Side-chain substitutions in a nanobody against a choice-of-anchor D domain

A phenylalanine on a strand, lying close to an isoleucine and bordered by acidic and polar residues, marked the site studied on the choice-of-anchor D domain-containing protein of Caldicellulosiruptor morganii. All structures and binding changes came from a model's predictions for each variant, and none was measured.

Target sequence: MKSFRHNQHKQKNVNFGTVSIGNTYKKTITISNSGSANLKISAATIGGTDTDEFSFEANKVINKILKPKEKISFNVILKPKTRGTKSAYITITSNDINKKSKITLSAKVK

Starting nanobody: QVQLVESGGGLVQAGGSLRLSCAASGSISRGSVMGWYRQAPGKQRELVAAIFSNGVTDYADSVKGRFTLSRDNAKNTVYLQMNSLKPEDTAVYYCNVNGDENYWGQGTQVTVSS

Predicted structure:
Amino acid sequence: MKSFRHNQHKQKNVNFGTVSIGNTYKKTITISNSGSANLKISAATIGGTDTDEFSFEANKVINKILKPKEKISFNVILKPKTRGTKSAYITITSNDINKKSKITLSAKVK
Amino acid sequence: QVQLVESGGGLVQAGGSLRLSCAASGSISRGSVMGWYRQAPGKQRELVAAIFSNGVTDYADSVKGRFTLSRDNAKNTVYLQMNSLKPEDTAVYYCNVNGDENYWGQGTQVTVSS
Repeated sequence: MKSFRHNQHKQKNVNFGTVSIGNTYKKTITISNSGSANLKISAATIGGTDTDEFSFEANKVINKILKPKEKISFNVILKPKTRGTKSAYITITSNDINKKSKITLSAKVK
Repeated sequence: QVQLVESGGGLVQAGGSLRLSCAASGSISRGSVMGWYRQAPGKQRELVAAIFSNGVTDYADSVKGRFTLSRDNAKNTVYLQMNSLKPEDTAVYYCNVNGDENYWGQGTQVTVSS
């Protein structure tokens, strides 16, 4: 039961809002372990419709072990290529009971 | 429907260089992320380098400044130039394509002797 709190933190939504082509935007994601056991992150991948416009600092999250109450931070980068509504997600694989969690990524590109 | 073929592994002395290549057969969806992972015996597989479809590269701290990842989109191929190799770089290196589906190569052995 002790992993419930970081499960609730898995619903991270990174919304860049309205942005313009030709610029680079960054937002920081913080993953925290609110449980009582070590959280081991074994994989992080990007998927979804508009993966070609997003990236993230995978080396700051993959293979990290978070003790109870520990946090890590990494950047998501948006480099818009085309106009319209954009969506993607980062899937984090860990030893949490759900094993996989998604961080949704969104933007509207003018 | 994507198959990944790695090449360029082998035995090299410490301080030497190797160039790994990975060619993808079939269609790679737009936005796919290509890169390399490695796994030494008894160790977890770890990210070595990735290149995102937006051109951003990401490297493990242990290889920054020594390894360079490049991508040839016309050939659906990525290259990992590995310089200043150390014995701790010894591992099986796996090509990876991440997109709607996640594809892995069969691996190529890199052995660095002192």

Residues were numbered sequentially along each chain, not by an antibody scheme. Each round altered the binder and compared it with the baseline, the best design up to that point.

Round 1 combined Phe52Trp in CDR2 with Gly99Val in CDR3. Phe52 had rested against target Ile46, Ser55 and Phe56, while Gly99 had only grazed Ile46. On this prediction, the pair would make binding weaker. Both new residues kept the same partners, but binder Asp58 lost its packing against target Glu57. The added bulk apparently gained nothing, though neither substitution could be blamed alone.

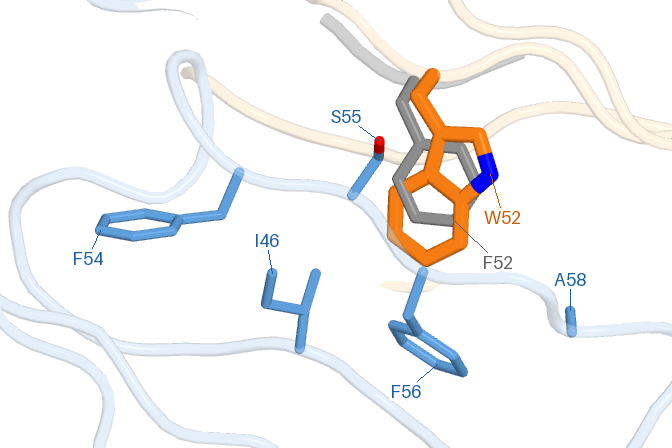
Phe52Trp near target Ile46, Ser55 and Phe56, with the old side chain gray, the new one orange and target residues blue. In every panel, a dashed line is a polar contact in that particular model; the text follows the consensus of the predictions, so the two can differ.

Round 2 tested Tyr59Phe in CDR2, where the backbone had hydrogen-bonded to target Asn59. The variant was predicted to bind about as tightly as the baseline and was not adopted. The backbone bond persisted, as expected of a contact that needs no side-chain hydroxyl, although binder Asn54 lost its hydrogen bond to target Ser55.

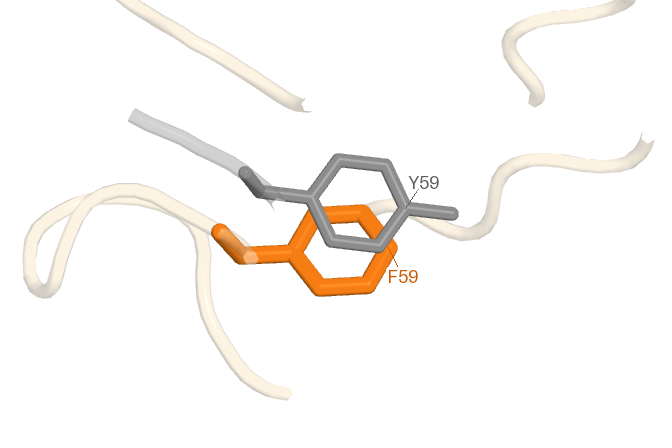
Tyr59Phe, with no target residue close enough to be drawn.

Round 3 paired Arg30Tyr in CDR1 with Ser53Leu in CDR2. Arg30 had formed a salt bridge with target Asp52 and a hydrogen bond to the Thr49 backbone. Ser53 had lain against Asp52, its backbone bonded to target Lys81. These substitutions were predicted to weaken binding greatly. No reliable pose emerged. Losing a positive charge and adding a hydrophobic group beside an aspartate were both plausible causes.

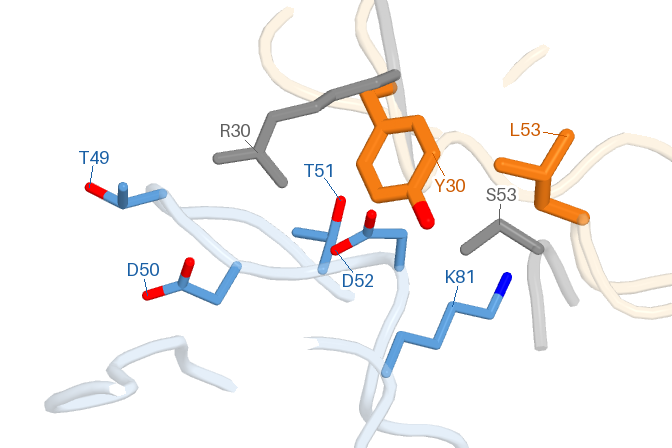
Arg30Tyr and Ser53Leu near target Thr49, Asp52 and Lys81.

Round 4 introduced Gly99Asp at the CDR3 position that brushed target Ile46. By the model's estimate, this would make binding weaker. The variant could not be placed with confidence. A carboxylate may have suited the nonpolar neighbor poorly, or the loop may have needed glycine's flexibility.

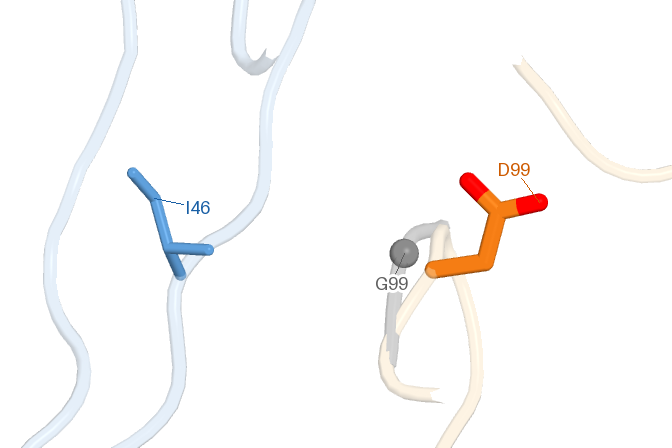
Gly99Asp near target Ile46.

Round 5 examined Gly31Leu in CDR1, where the backbone had hydrogen-bonded to target Thr51. The result was a far looser predicted binder than the baseline. Its orientation was uncertain, perhaps because a loop approaching the target so closely had no room for a side chain.

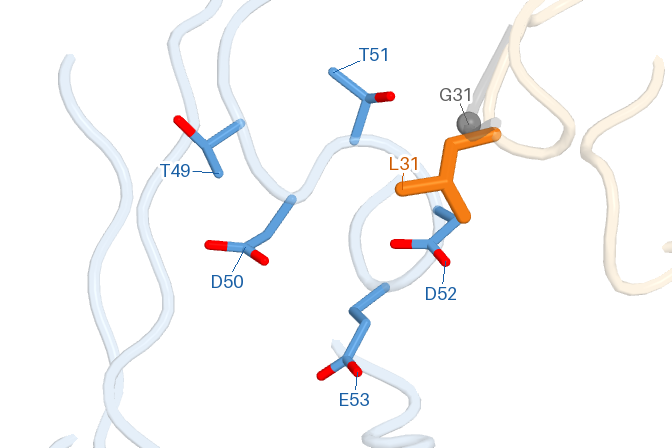
Gly31Leu near target Thr49, Thr51 and Asp52.

Round 6 combined Val56Thr in CDR2 with Asn102Pro in CDR3. Val56 had touched target Ser55, and Asn102 had lacked a steady partner. The two substitutions strengthened predicted binding and entered the baseline. Thr56 stayed against Ser55, Pro102 met target Ala43, and the pose shifted. The binder's Gly31 backbone switched its bond from target Thr51 to Thr45, and its framework Tyr37 reached target Ile62 and Asn63. Binder Gln44 and Ser53 lost contacts with target Lys40 and Asp52, respectively. Proline may have stiffened CDR3 and threonine may have suited its polar neighbor, but their contributions were not separated.

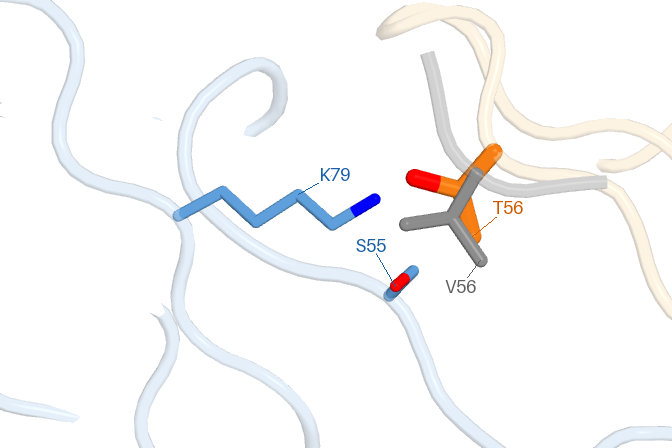
Val56Thr near target Ser55 and Lys79.

Round 7 joined Arg30Tyr with Ser32Ala, both in CDR1. Arg30 had retained its salt bridge to target Asp52, and Ser32 had lightly touched target Thr45 and Ile46. On this prediction, the pair would make binding much weaker. No dependable complex was obtained. The lost salt bridge was again a possible cause, but Arg30Tyr had not been tested alone.

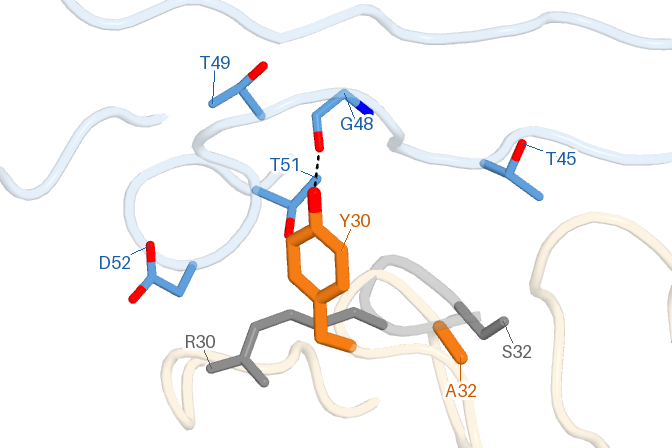
Arg30Tyr and Ser32Ala near target Thr45, Thr49 and Asp52.

Round 8 evaluated Gly31Asn, where the CDR1 backbone now bonded to target Thr45. The variant was expected to bind far more loosely than the baseline. Its pose was unresolved. Since polar asparagine fared as badly as nonpolar leucine, the position probably required glycine's small size or backbone freedom.

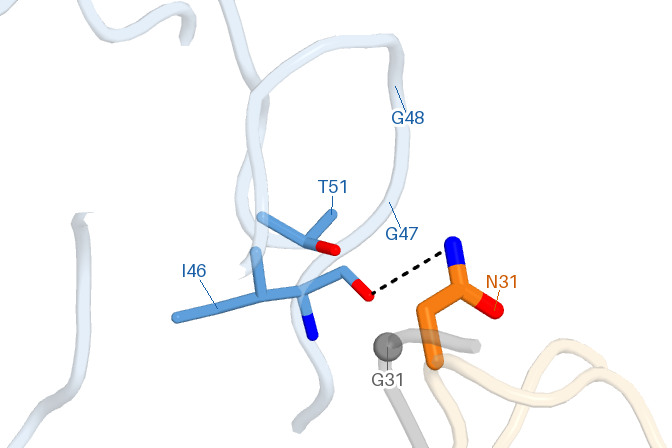
Gly31Asn near target Ile46, Gly47, Gly48 and Thr51.

Round 9 made Pro102Asp, replacing the CDR3 residue that lay against target Ala43. This substitution weakened predicted binding. Asp102 found no steady partner, and several contacts reverted: binder Gly31 returned to target Thr51, Ser53 returned to target Asp52, and Tyr37 left target Ile62 and Asn63. Binder Thr56 gained a hydrogen bond to target Lys79. Because these reversals occurred with Thr56 still present, proline appeared to support the shifted pose.

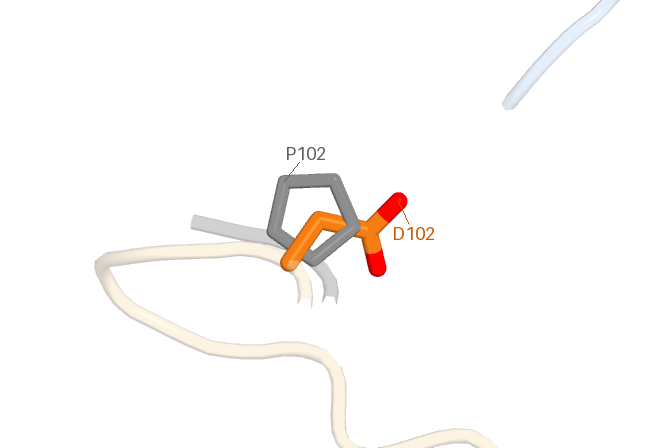
Pro102Asp, with no target residue close enough to be drawn.

Round 10 tested Asn98Leu in CDR3. Asn98 had touched target Ala43 and bonded through its backbone to target Thr45. According to the model, the substitution would make binding much stronger, and it joined the baseline. Leu98 kept the backbone bond and packed against target Ile62, probably burying nonpolar surface better than an amide could. Binder Asp58 added hydrogen bonds to target Asn59, and Asp100 reached target Thr93. The gain came despite losing the salt bridge from binder Arg30, the bond from Gly31 to target Thr45, and the packing of Tyr37 on target Ile62.

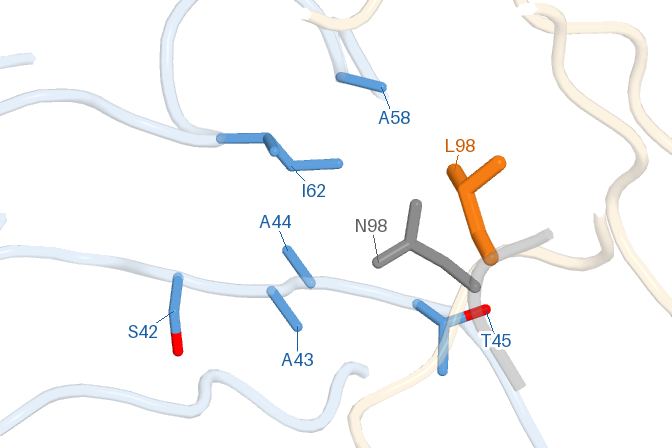
Asn98Leu near target Ala43, Thr45 and Ile62.

Round 11 examined Asp58Asn in CDR2. Asp58 had lain against target Glu57 and formed hydrogen bonds with the backbone of target Ala58 and with Asn59. The resulting binder was predicted to be far looser than the baseline. Asn58 kept the bond to Ala58 and the contact with Glu57, but merely packed against Asn59. New bonds from binder Thr56 and Tyr59 did not compensate, and binder Asn54 and Asp100 lost packing contacts. A carboxylate, with two accepting oxygens, probably matched this cluster of donors better than an amide.

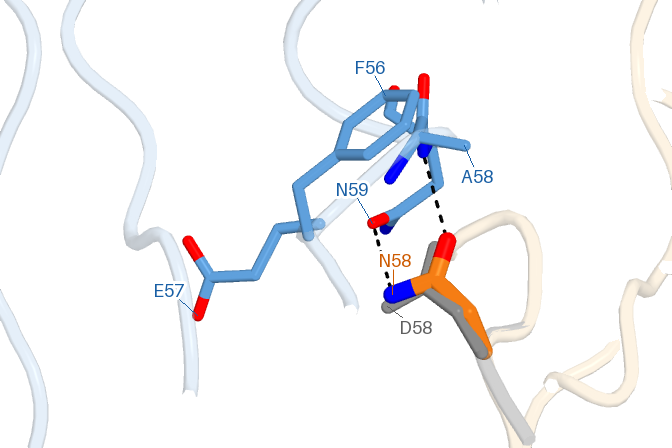
Asp58Asn near target Glu57, Ala58 and Asn59.

Round 12 introduced Leu98Val, where the CDR3 leucine had contacted target Ile62 and Thr45. The substitution sharply weakened predicted binding. The model settled on no clear pose. Valine, shorter and branched nearer the backbone, may have failed to reach Ile62.

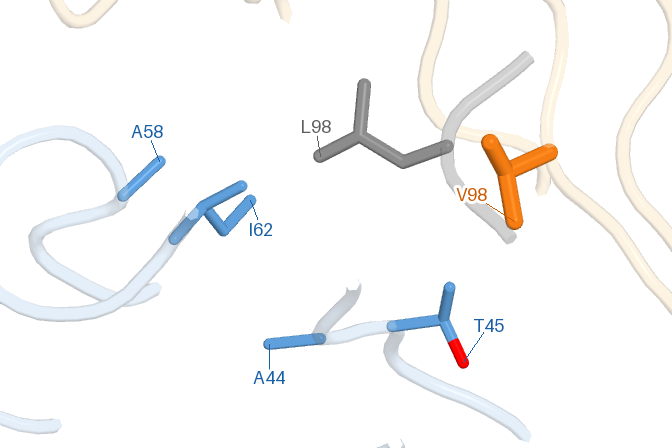
Leu98Val near target Thr45, Ala58 and Ile62.

Round 13 made Gly99Leu, where the CDR3 glycine now skimmed target Ala43 and Thr45. On this prediction, it would make binding much weaker. The variant's placement was unreliable. Taken with the aspartate and the paired valine, this suggested a need for glycine's compactness or flexibility, regardless of the replacement's polarity.

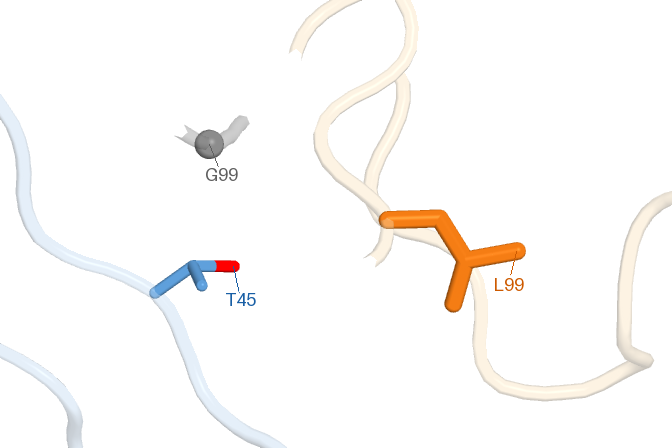
Gly99Leu near target Thr45.

Round 14 evaluated Leu98Lys, again replacing the side chain against target Ile62. The variant was computed to be a far looser binder than the baseline. No trustworthy pose was found. Lysine had the reach that valine lacked, but probably brought a charge into a nonpolar contact.

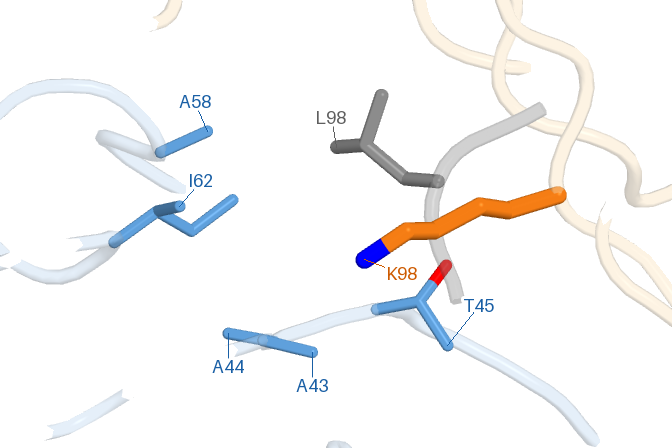
Leu98Lys near target Ala43, Thr45 and Ile62.

Round 15 tested Val33Phe in CDR1, where valine had made slight contact with target Thr45 and Ile46. This substitution greatly weakened predicted binding. The binding mode was left uncertain, possibly because the ring was too large for the gap.

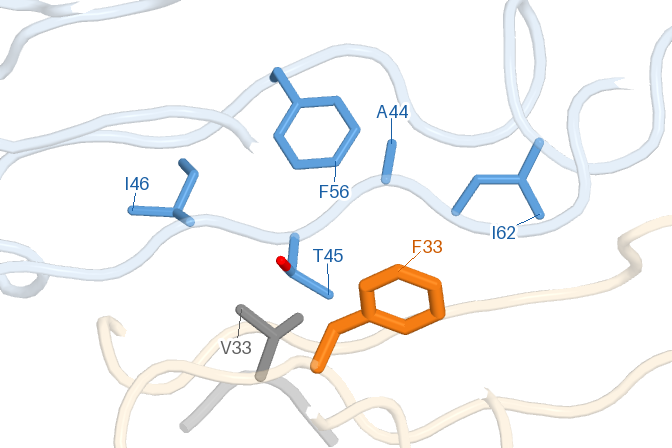
Val33Phe near target Thr45, Ile46 and Phe56.

Round 16 combined Val33Ile, at the same lightly touching position, with Asp58Ala, replacing the residue bonded to target Ala58 and Asn59. By the model's estimate, the pair would make binding much weaker. Ile33 reached target Phe56, while Ala58 of the binder only packed against Asn59. Binder Leu98 lost both its contacts, although Arg30 regained its salt bridge. Removal of the carboxylate's hydrogen bonds fitted round 11 as an explanation, but isoleucine could also have contributed.

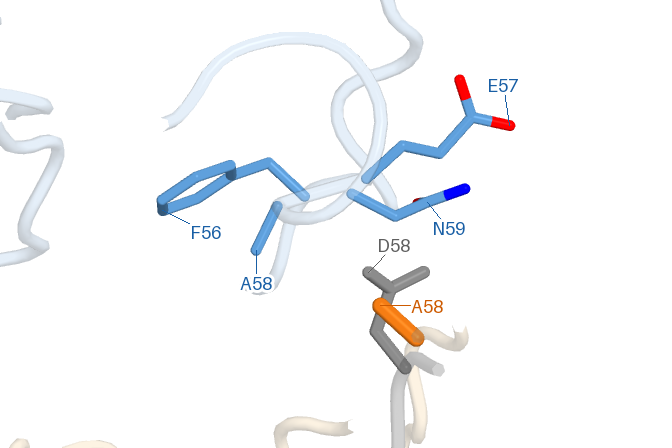
Asp58Ala near target Glu57, Ala58 and Asn59.

Round 17 paired Phe52Leu with Ser53Leu in CDR2. Phe52 had covered target Ile46, Ser55 and Phe56, and Ser53 had just reached target Thr51 and Asp52. The variant was predicted to bind far more loosely than the baseline. It could not be positioned reliably. Loss of aromatic packing or crowding at position 53 could each have been responsible.

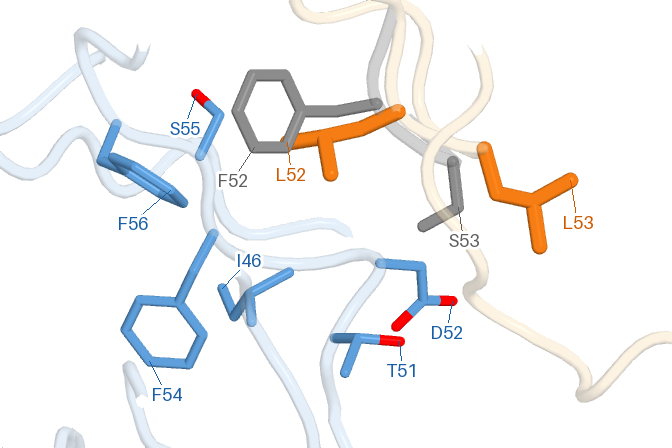
Phe52Leu and Ser53Leu near target Ile46, Asp52 and Phe56.

The best design overall was that of round 10, carrying Val56Thr, Asn98Leu and Asn102Pro. It was predicted to bind far more strongly than the starting nanobody, with a confidently modelled interface.

Final nanobody: QVQLVESGGGLVQAGGSLRLSCAASGSISRGSVMGWYRQAPGKQRELVAAIFSNGTTDYADSVKGRFTLSRDNAKNTVYLQMNSLKPEDTAVYYCNVLGDEPYWGQGTQVTVSS

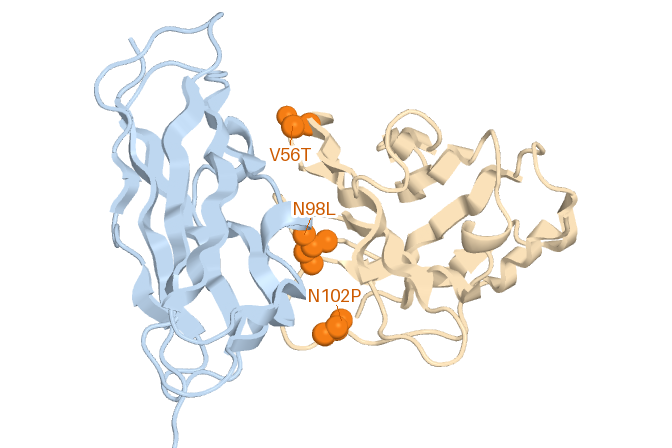
The final complex, with the target pale blue, the binder pale orange and side chains that differ from the start as orange spheres.

The predictions favored two nonpolar contacts combined with precise hydrogen bonding. Binder position 98 did best with leucine against target Ile62, its backbone bonded to Thr45, and shorter, polar or charged residues fared worse. Position 58 favored aspartate facing target Ala58 and Asn59, where even asparagine was a poor substitute. Phenylalanine at binder position 52 covered target Ile46, Ser55 and Phe56, although its replacements were tested only in pairs. Proline was preferred to aspartate at position 102, while the separate value of Thr56 remained unknown. Supporting contacts joined binder Leu47 to target Ala58, Asn59 and Ile62, Asn54 to target Asp52, and Asp100 to target Lys100 through a salt bridge. The backbones of binder Arg45 and Ala60 bonded to target Asn63 and Asn59, respectively.

The predictions argued against replacing the binder's Gly31 or Gly99, or placing a large ring at position 33. With less certainty, they also disfavored tyrosine at position 30 and leucine at position 53, near the target's acidic Asp52.